Mutating a minibinder against a Roseobacteraceae response regulator receiver domain

The target is a response regulator receiver domain-containing protein from Roseobacteraceae.

Target sequence: MRRILVLDDEALIALDLAGVLEDEGFAVCGPYNSVDDALDAIDAHAPDGAILDVNLGQDKTSAPVADRLGQHDIPFAFLTGYEQIDEKLEERHRDRPRLGKPFDRTRIATLVRGMLGN

Starting binder: MKVDHKKIVRLLVKALAKGFAKFEGDDADELYESLMKEVEEVAKELGASDEEVEFARNIVDMMMKQIKESPDSYEALEEFLDSLKEMQKEAESQ

Backbone model:
């Protein structure tokens, strides 16, 4: 069973995403709400993929996590909200898949299968 | 061990409803402790695994951080619980 790391600081979004992933046959790594916990999880568990919120609150972004996933060749995608997106994050990872919030099961399934090559 | 998302949602709905009903103040630390206690008690009722309990505790922790930043903690908690109840209905109806 492939494991998908989830990083998002919004509890309902994290819970909803976990439910969709499990319904689609994926295990969930996390969910995590901080860069440090996600980095530790990547190093400890080597997930097969990840879904990252861009903004984690208090002017923090998921950029360090995205960088670490890239270093490990782990595919990942971003979730985006209505808030403005950090242009620096986009430049380094502009070719990564992204999905807007709110999302539904079909869009998440398509995103995850596309990023994992299935 | 796999986590059962339907069980986690049911656990959270019951725990939040019970913890909120017992909460008489506006002290967020007391609310947090009440909710975590209810998670443990409801988890025993539902036969939740250790992994499912940890998942639920993480969700409560994230929710409480969001509520502490809200201008109206009571309203934010009610909206969160209403959203969980809707999620529960969708999961049970397929």
């Amino acid at each position: 069973m492939r494991r998908i790391l989830v990083l998002d600081d919004e509890a309902l979004i994290a819970l909803d995403l976990a439910g969709v992933l499990e319904d689609e046959g994926f295990a969930v790594c996390g969910p995590y709400n901080s860069v440090d916990d996600a980095l530790d999880a990547i190093d400890a568990h080597a997930p097969d993929g990840a879904i990252l919120d861009v903004n984690l609150g208090q002017d923090k972004t998921s950029a360090p996590v995205a960088d670490r996933l890239g270093q490990h060749d782990i595919p990942f995608a971003f979730l985006t909200g209505y808030e403005q997106i950090d242009e620096k994050l986009e430049e380094r990872h502009r070719d990564r898949p992204r999905l807007g919030k709110p999302f539904d099961r079909t869009r998440i399934a398509t995103l995850v299968r596309g990023m994992l090559g299935n | 061990m796999k986590v059962d998302h339907k069980k986690i949602v049911r656990l959270l709905v019951k725990a939040l409803a019970k913890g909120f009903a017992k909460f008489e103040g506006d002290d967020a630390d007391e609310l947090y402790e009440s909710l975590m206690k209810e998670v443990e008690e409801v988890a025993k009722e539902l036969g939740a695994s250790d992994e499912e309990v940890e998942f639920a505790r993480n969700i409560v922790d994230m929710m409480m951080k969001q509520i502490k930043e809200s201008p109206d903690s009571y309203e934010a908690l009610e909206e969160f619980l209403d959203s969980l109840k809707e999620m529960q209905k969708e999961a049970e109806s397929q």

All structures and binding outcomes here are computed predictions, and none comes from an experiment.

The first mutant is F80Q, in the binder's fourth helix, where Phe80 rests against the target's Ala11 and Leu12. Predicted binding is essentially unchanged, so the starting design remains the reference, the best design so far. Gln80 still reaches target Leu12, although binder Ser83 loses it. The aromatic ring seems dispensable.

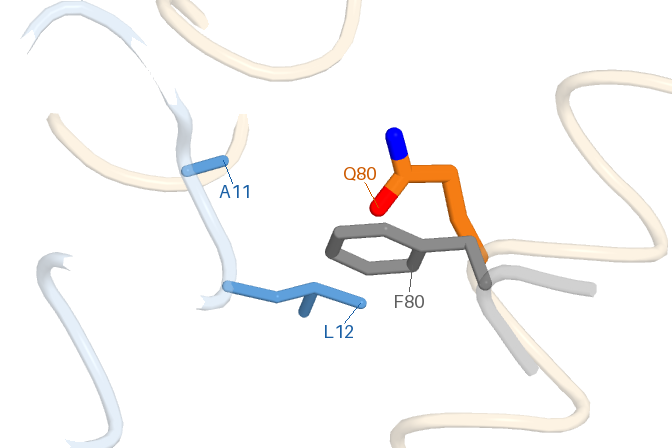
F80Q beside target Ala11 and Leu12, with the old side chain gray, the new one orange and target residues blue. In every panel, a dashed line is a polar contact in that particular model; a bond that most other predictions lack is treated as absent in the text.

N58M replaces an asparagine in the binder's third helix that grazes target Pro31. The predicted effect is neutral. Methionine only grazes the proline too, so its extra hydrophobic surface apparently goes unused.

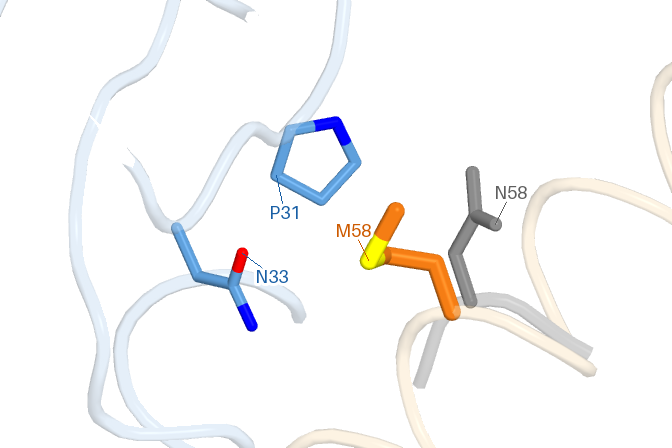
N58M with target Pro31 and Asn33.

Next, K2H, V3A, H5Y and Q66Y come together. In the binder's opening loop, Lys2 touches target Met1 and Val3 brushes Glu22. In its first helix, His5 meets target Gly19 and hydrogen-bonds to the Leu15 backbone. In its third, Gln66 lies against target Glu10 and hydrogen-bonds to the Ala11 backbone.

The modelled interaction holds level, and none of these mutations is kept. His2 moves to target Ala27, Ala3 still brushes Glu22, and Tyr5 contacts Leu15 and Gly19 with a backbone hydrogen bond to Glu22. Tyr66 has no lasting contact, while binder Asn58 gains a hydrogen bond to the target's Pro31 backbone. Gains and losses may cancel.

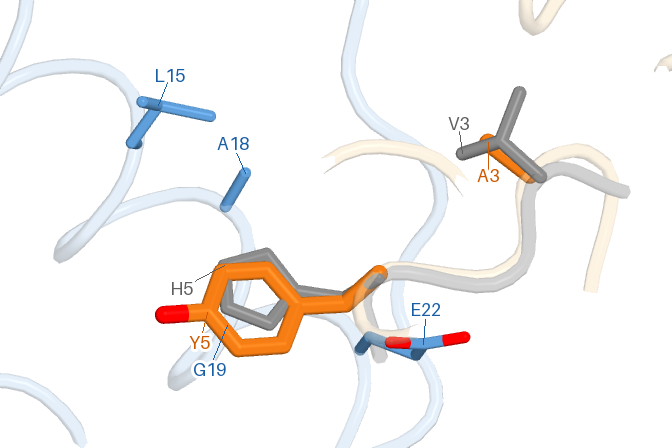
H5Y and V3A with target Leu15, Ala18, Gly19 and Glu22.

L12K changes the binder's own Leu12, a first-helix residue in light contact with target Leu15. It is predicted to weaken binding greatly and is dropped. No reliable bound arrangement emerges, so there are no new contacts to read. A charge may be costly beside that leucine, or may disturb the binder's own core.

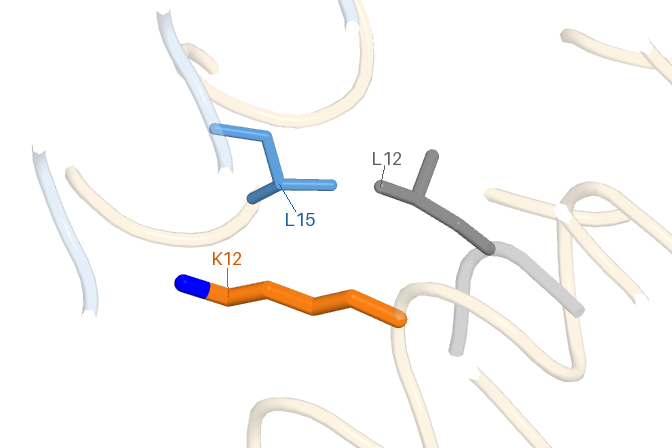
L12K laid onto the earlier design's pose, beside target Leu15.

M62I sits in the third helix, where Met62 contacts target Asp9, Ala11 and Asn33. The modelled interaction gets stronger, and this mutant becomes the reference. Ile62 keeps those partners and adds Glu10 and Pro31. Binder Asn58 now hydrogen-bonds to the target's Gly30 backbone, and binder Phe55 reaches Val28. The compact, branched side chain probably lets the helix sit more snugly against the target's loops.

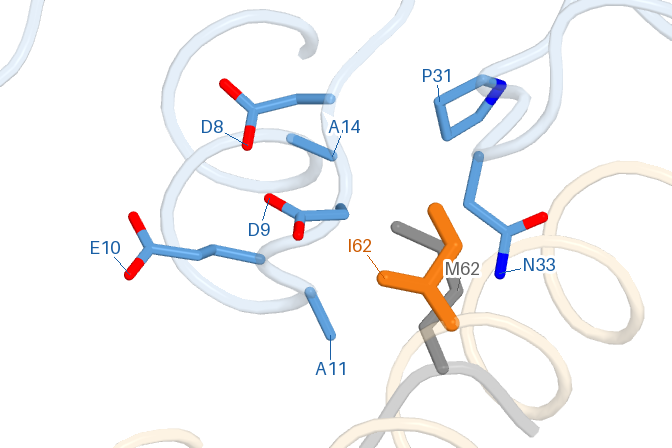
M62I among target Asp9, Glu10, Ala11, Pro31 and Asn33.

Earlier in that helix, F55M replaces a ring lying against target Leu15, Ala18, Val28 and Pro31. The predicted effect is positive, making this the new reference. Met55 keeps Ala18, Val28 and Pro31 but leaves Leu15, and binder His5 and Val9 also lose interactions with that leucine. A flexible chain may fit this hydrophobic patch better than a rigid ring, though the contacts alone don't explain the gain.

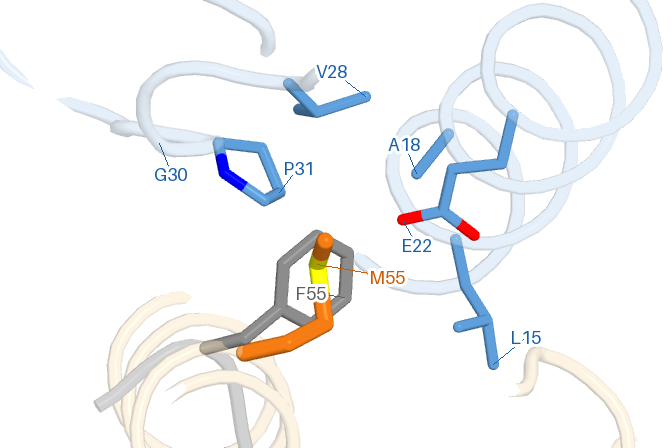
F55M with target Leu15, Ala18, Val28 and Pro31.

F80Q returns on this background, with Phe80 still against target Ala11 and Leu12. Predicted binding stays about the same, as does the reference. Gln80 only skims both residues, while binder Met63 gains Ala11 and Lys65 gains Asn33, perhaps making up the difference.

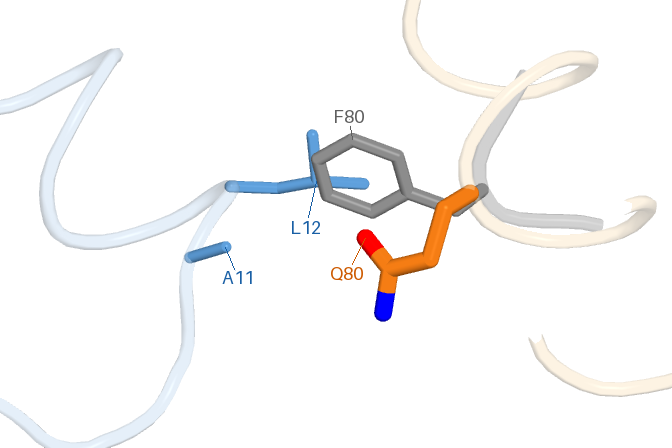
F80Q near target Ala11 and Leu12.

F80I swaps the same ring, and its contacts with target Ala11 and Leu12, for a branched hydrophobe. The predicted effect is negligible. Ile80 just brushes Leu12. Binder Lys65 reaches target Asp9 and Asn33, but binder Glu69 comes close to the like charge of Asp9. Hydrophobicity at position 80 seems to offer no advantage.

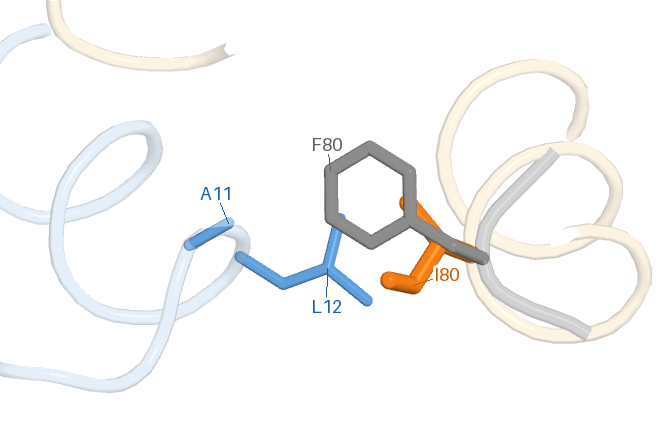
F80I near target Ala11 and Leu12.

M63Y enlarges a third-helix residue that only skims target Ala11. The modelled interaction is much as before. Tyrosine gets no more purchase on Ala11, suggesting that this position lies at the rim of the interface.

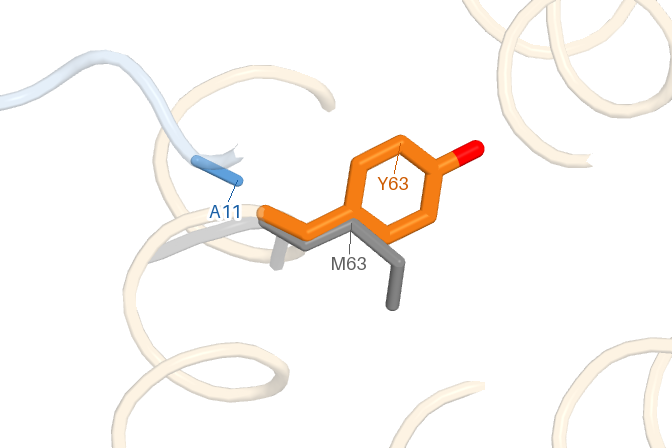
M63Y beside target Ala11.

In the first helix, I8L alters an isoleucine in faint contact with target Leu15. It is predicted to leave binding about level. Leu8 meets Leu15 more fully, but binder Ile59 loses target Pro31, so one hydrophobic contact may simply replace another.

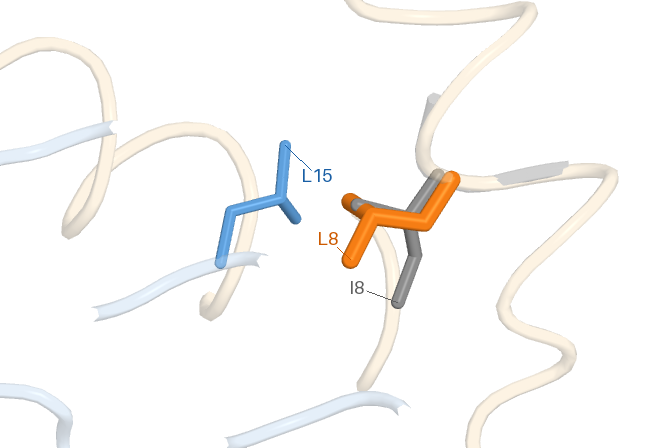
I8L beside target Leu15.

E69K reverses the charge of a third-helix glutamate that hydrogen-bonds to target Gln58. The predicted effect is neutral, and Glu69 stays. Lys69 trades that bond for a salt bridge with target Asp9. Water competes for exposed polar groups, which could make the two interactions similarly modest.

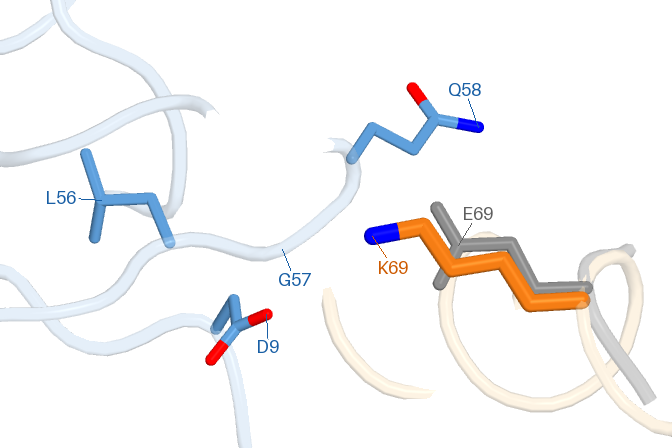
E69K with target Asp9, Leu56, Gly57 and Gln58.

V9H changes a first-helix valine at the edge of target Leu15. The modelled interaction gets much weaker, and the mutant is set aside. His9 contacts target Leu12, Leu15 and Asp16, but the binder shifts. Its Val3 loses target Glu22, its Leu12 loses Leu15, and its Asp4 approaches the like-charged Glu22. The larger, polar ring probably pushes the helix out of place, so added contacts can accompany a poorer fit.

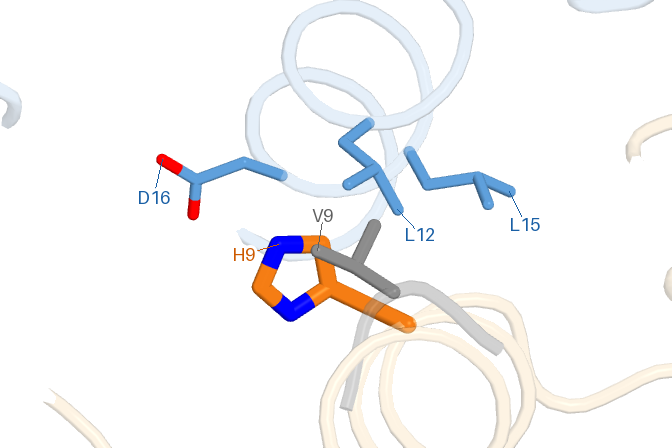
V9H with target Leu12, Leu15 and Asp16, the old binder laid onto the new pose.

D61S removes a negative charge from the third helix, where Asp61 grazes target Asn33. Predicted binding hardly moves. Ser61 makes the same marginal contact, so removing the charge seems to achieve little by itself.

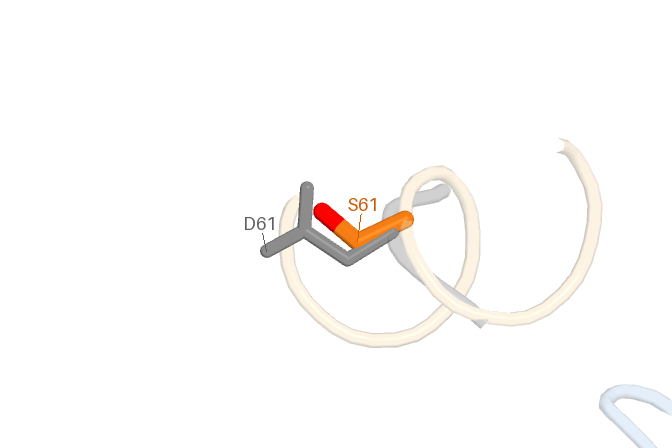
D61S, with no target residue close enough to be drawn.

F80Y adds a hydroxyl to the ring resting on target Ala11 and Leu12. The modelled interaction is about as strong as the reference's. Tyr80 keeps both partners, while binder Gln66 leaves target Glu10 and Ala11 to hydrogen-bond with the Asp9 backbone. That loop apparently offers glutamine more than one foothold.

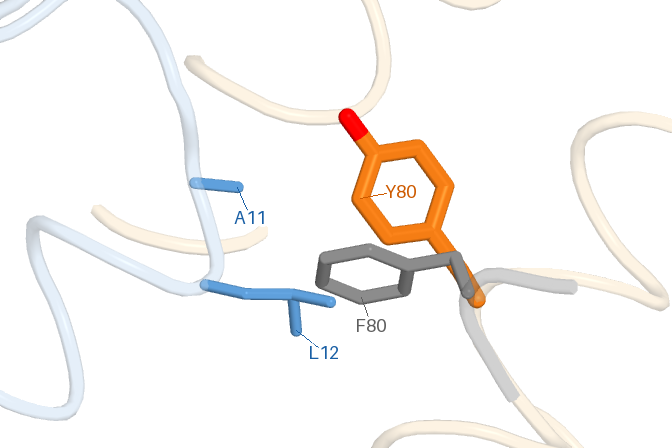
F80Y against target Ala11 and Leu12.

M87Q puts a polar side chain in the fourth helix, where Met87 contacts target Leu15. No real change in binding is predicted. Gln87 touches Leu15 only lightly, and binder His5 gains a hydrogen bond to target Glu22. Either the methionine contributes little or the new bond compensates.

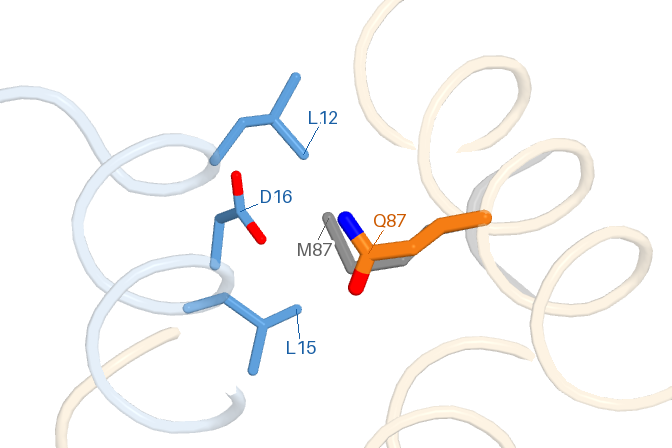
M87Q with target Leu12, Leu15 and Asp16.

Q66I replaces the glutamine that touches target Glu10 and hydrogen-bonds to the Ala11 backbone. The predicted effect is strongly negative, so Gln66 stays. Isoleucine's side chain cannot hydrogen-bond and merely brushes target Asp9, while binder Met55 loses Pro31. The missing bond is a plausible cause, but Q66Y also lost it with no net penalty. The accompanying mutations may have compensated there, or isoleucine's branched shape may be an added problem here.

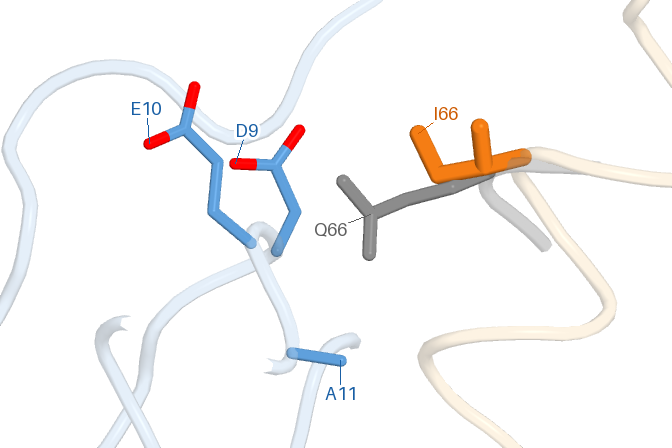
Q66I with target Asp9, Glu10 and Ala11.

M1S changes the binder's first residue, which has no persistent target contact. It is predicted to strengthen binding and becomes the reference. Ser1 only brushes the target's Met1, too little to explain the gain. A small polar residue may just suit an exposed chain end.

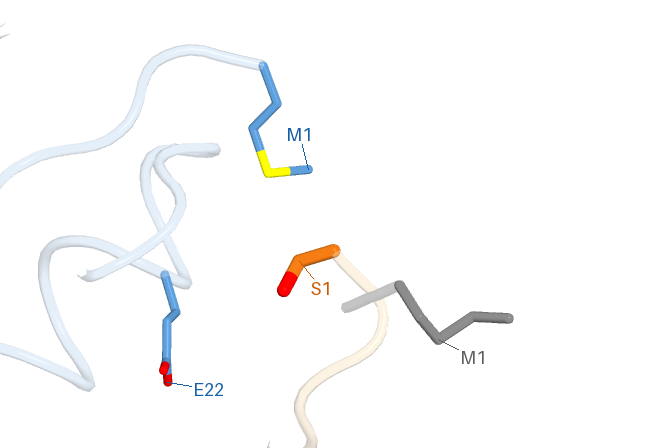
M1S with target Met1 and Glu22, the old binder laid onto the new pose.

The next mutant combines K2H, H5M, D61K and F80Q. Binder Lys2 now has no stable partner, His5 contacts target Leu15 and Gly19, Asp61 grazes Asn33, and Phe80 rests on Ala11 and Leu12. The modelled interaction gets stronger, and all four mutations pass into the reference.

His2 contacts target Met1 and Ala27 and makes a backbone hydrogen bond to Glu22. Met5 lies along target Ala18, Gly19 and Glu22, Lys61 forms a salt bridge with Asp37, and Gln80 skims Ala11 and Leu12. A better-seated N-terminus and the new charge pair are both plausible reasons. F80Q was neutral alone on earlier backgrounds, and the other three are never isolated, so none can take the credit.

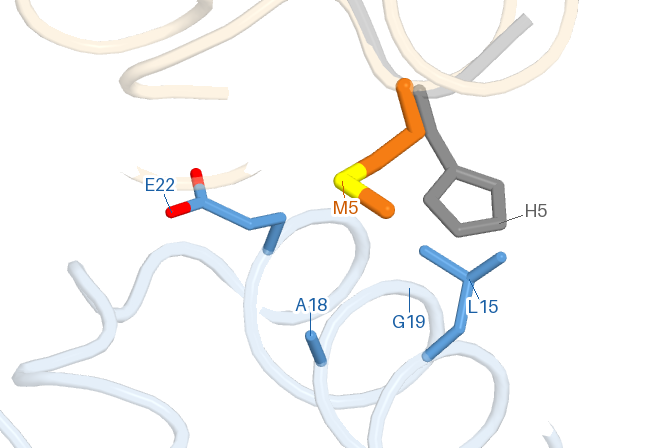
H5M with target Leu15, Ala18, Gly19 and Glu22.

L84H changes a fourth-helix leucine that lies against target Leu12. It is predicted to weaken binding and is not kept. His84 only grazes target Leu12 and Asp16, while binder Ser83 loses Leu12 and Met87 loses Leu15. A polar ring probably covers this hydrophobic spot poorly and loosens its neighbours.

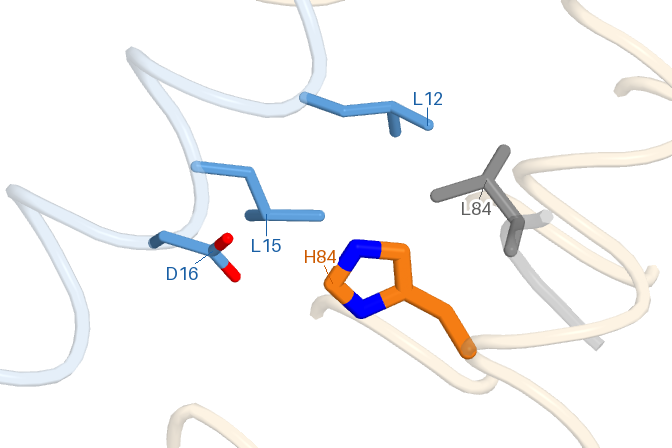
L84H with target Leu12, Leu15 and Asp16.

The best design overall carries M1S, K2H, H5M, F55M, D61K, M62I and F80Q. Its interface is confidently modelled, and its predicted binding is much stronger than the starting design's.

Final binder: SHVDMKKIVRLLVKALAKGFAKFEGDDADELYESLMKEVEEVAKELGASDEEVEMARNIVKIMMKQIKESPDSYEALEEQLDSLKEMQKEAESQ

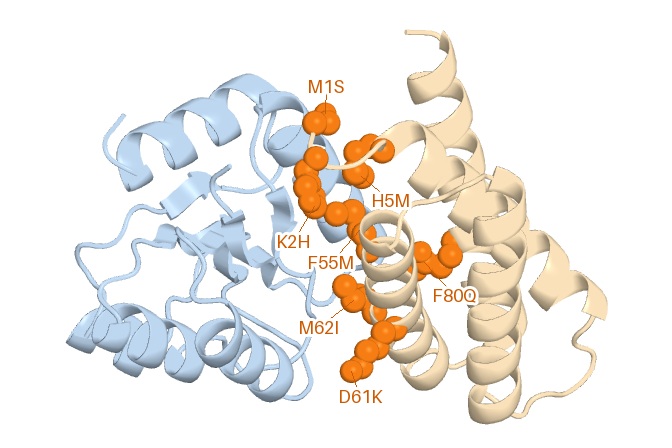
The final complex, with the target pale blue, the binder pale orange and side chains that differ from the start as orange spheres.

Against this target, the predictions favor well-fitting aliphatic side chains at the centre of the interface. The binder's third helix carries much of it, with flexible Met55 on target Ala18 and Val28, Ile59 on Ala14, Leu15 and Pro31, and branched Ile62 between the Asp9 region and the Pro31 to Asn33 loop. They also favor keeping binder Leu12 against target Leu15, Leu84 against target Leu12, and a small hydrophobe at position 9.

Around that centre, the favored design uses polar residues. Binder Gln66 and Asn58 hydrogen-bond to the target backbone at Ala11 and Gly30, and a small Ser1 begins an N-terminus that gathers around target Glu22. Binder His2, Met5 and Lys61, the last paired with target Asp37, are supported only as a group. Positions 8, 58, 63, 69, 80 and 87 tolerate the substitutions tried. The predictions argue against lysine at binder position 12, histidine at 9 or 84, and isoleucine at 66: charged or polar groups beside the target's Leu12 and Leu15 patch are risky, as is a branched hydrophobe facing its acidic loop in place of Gln66.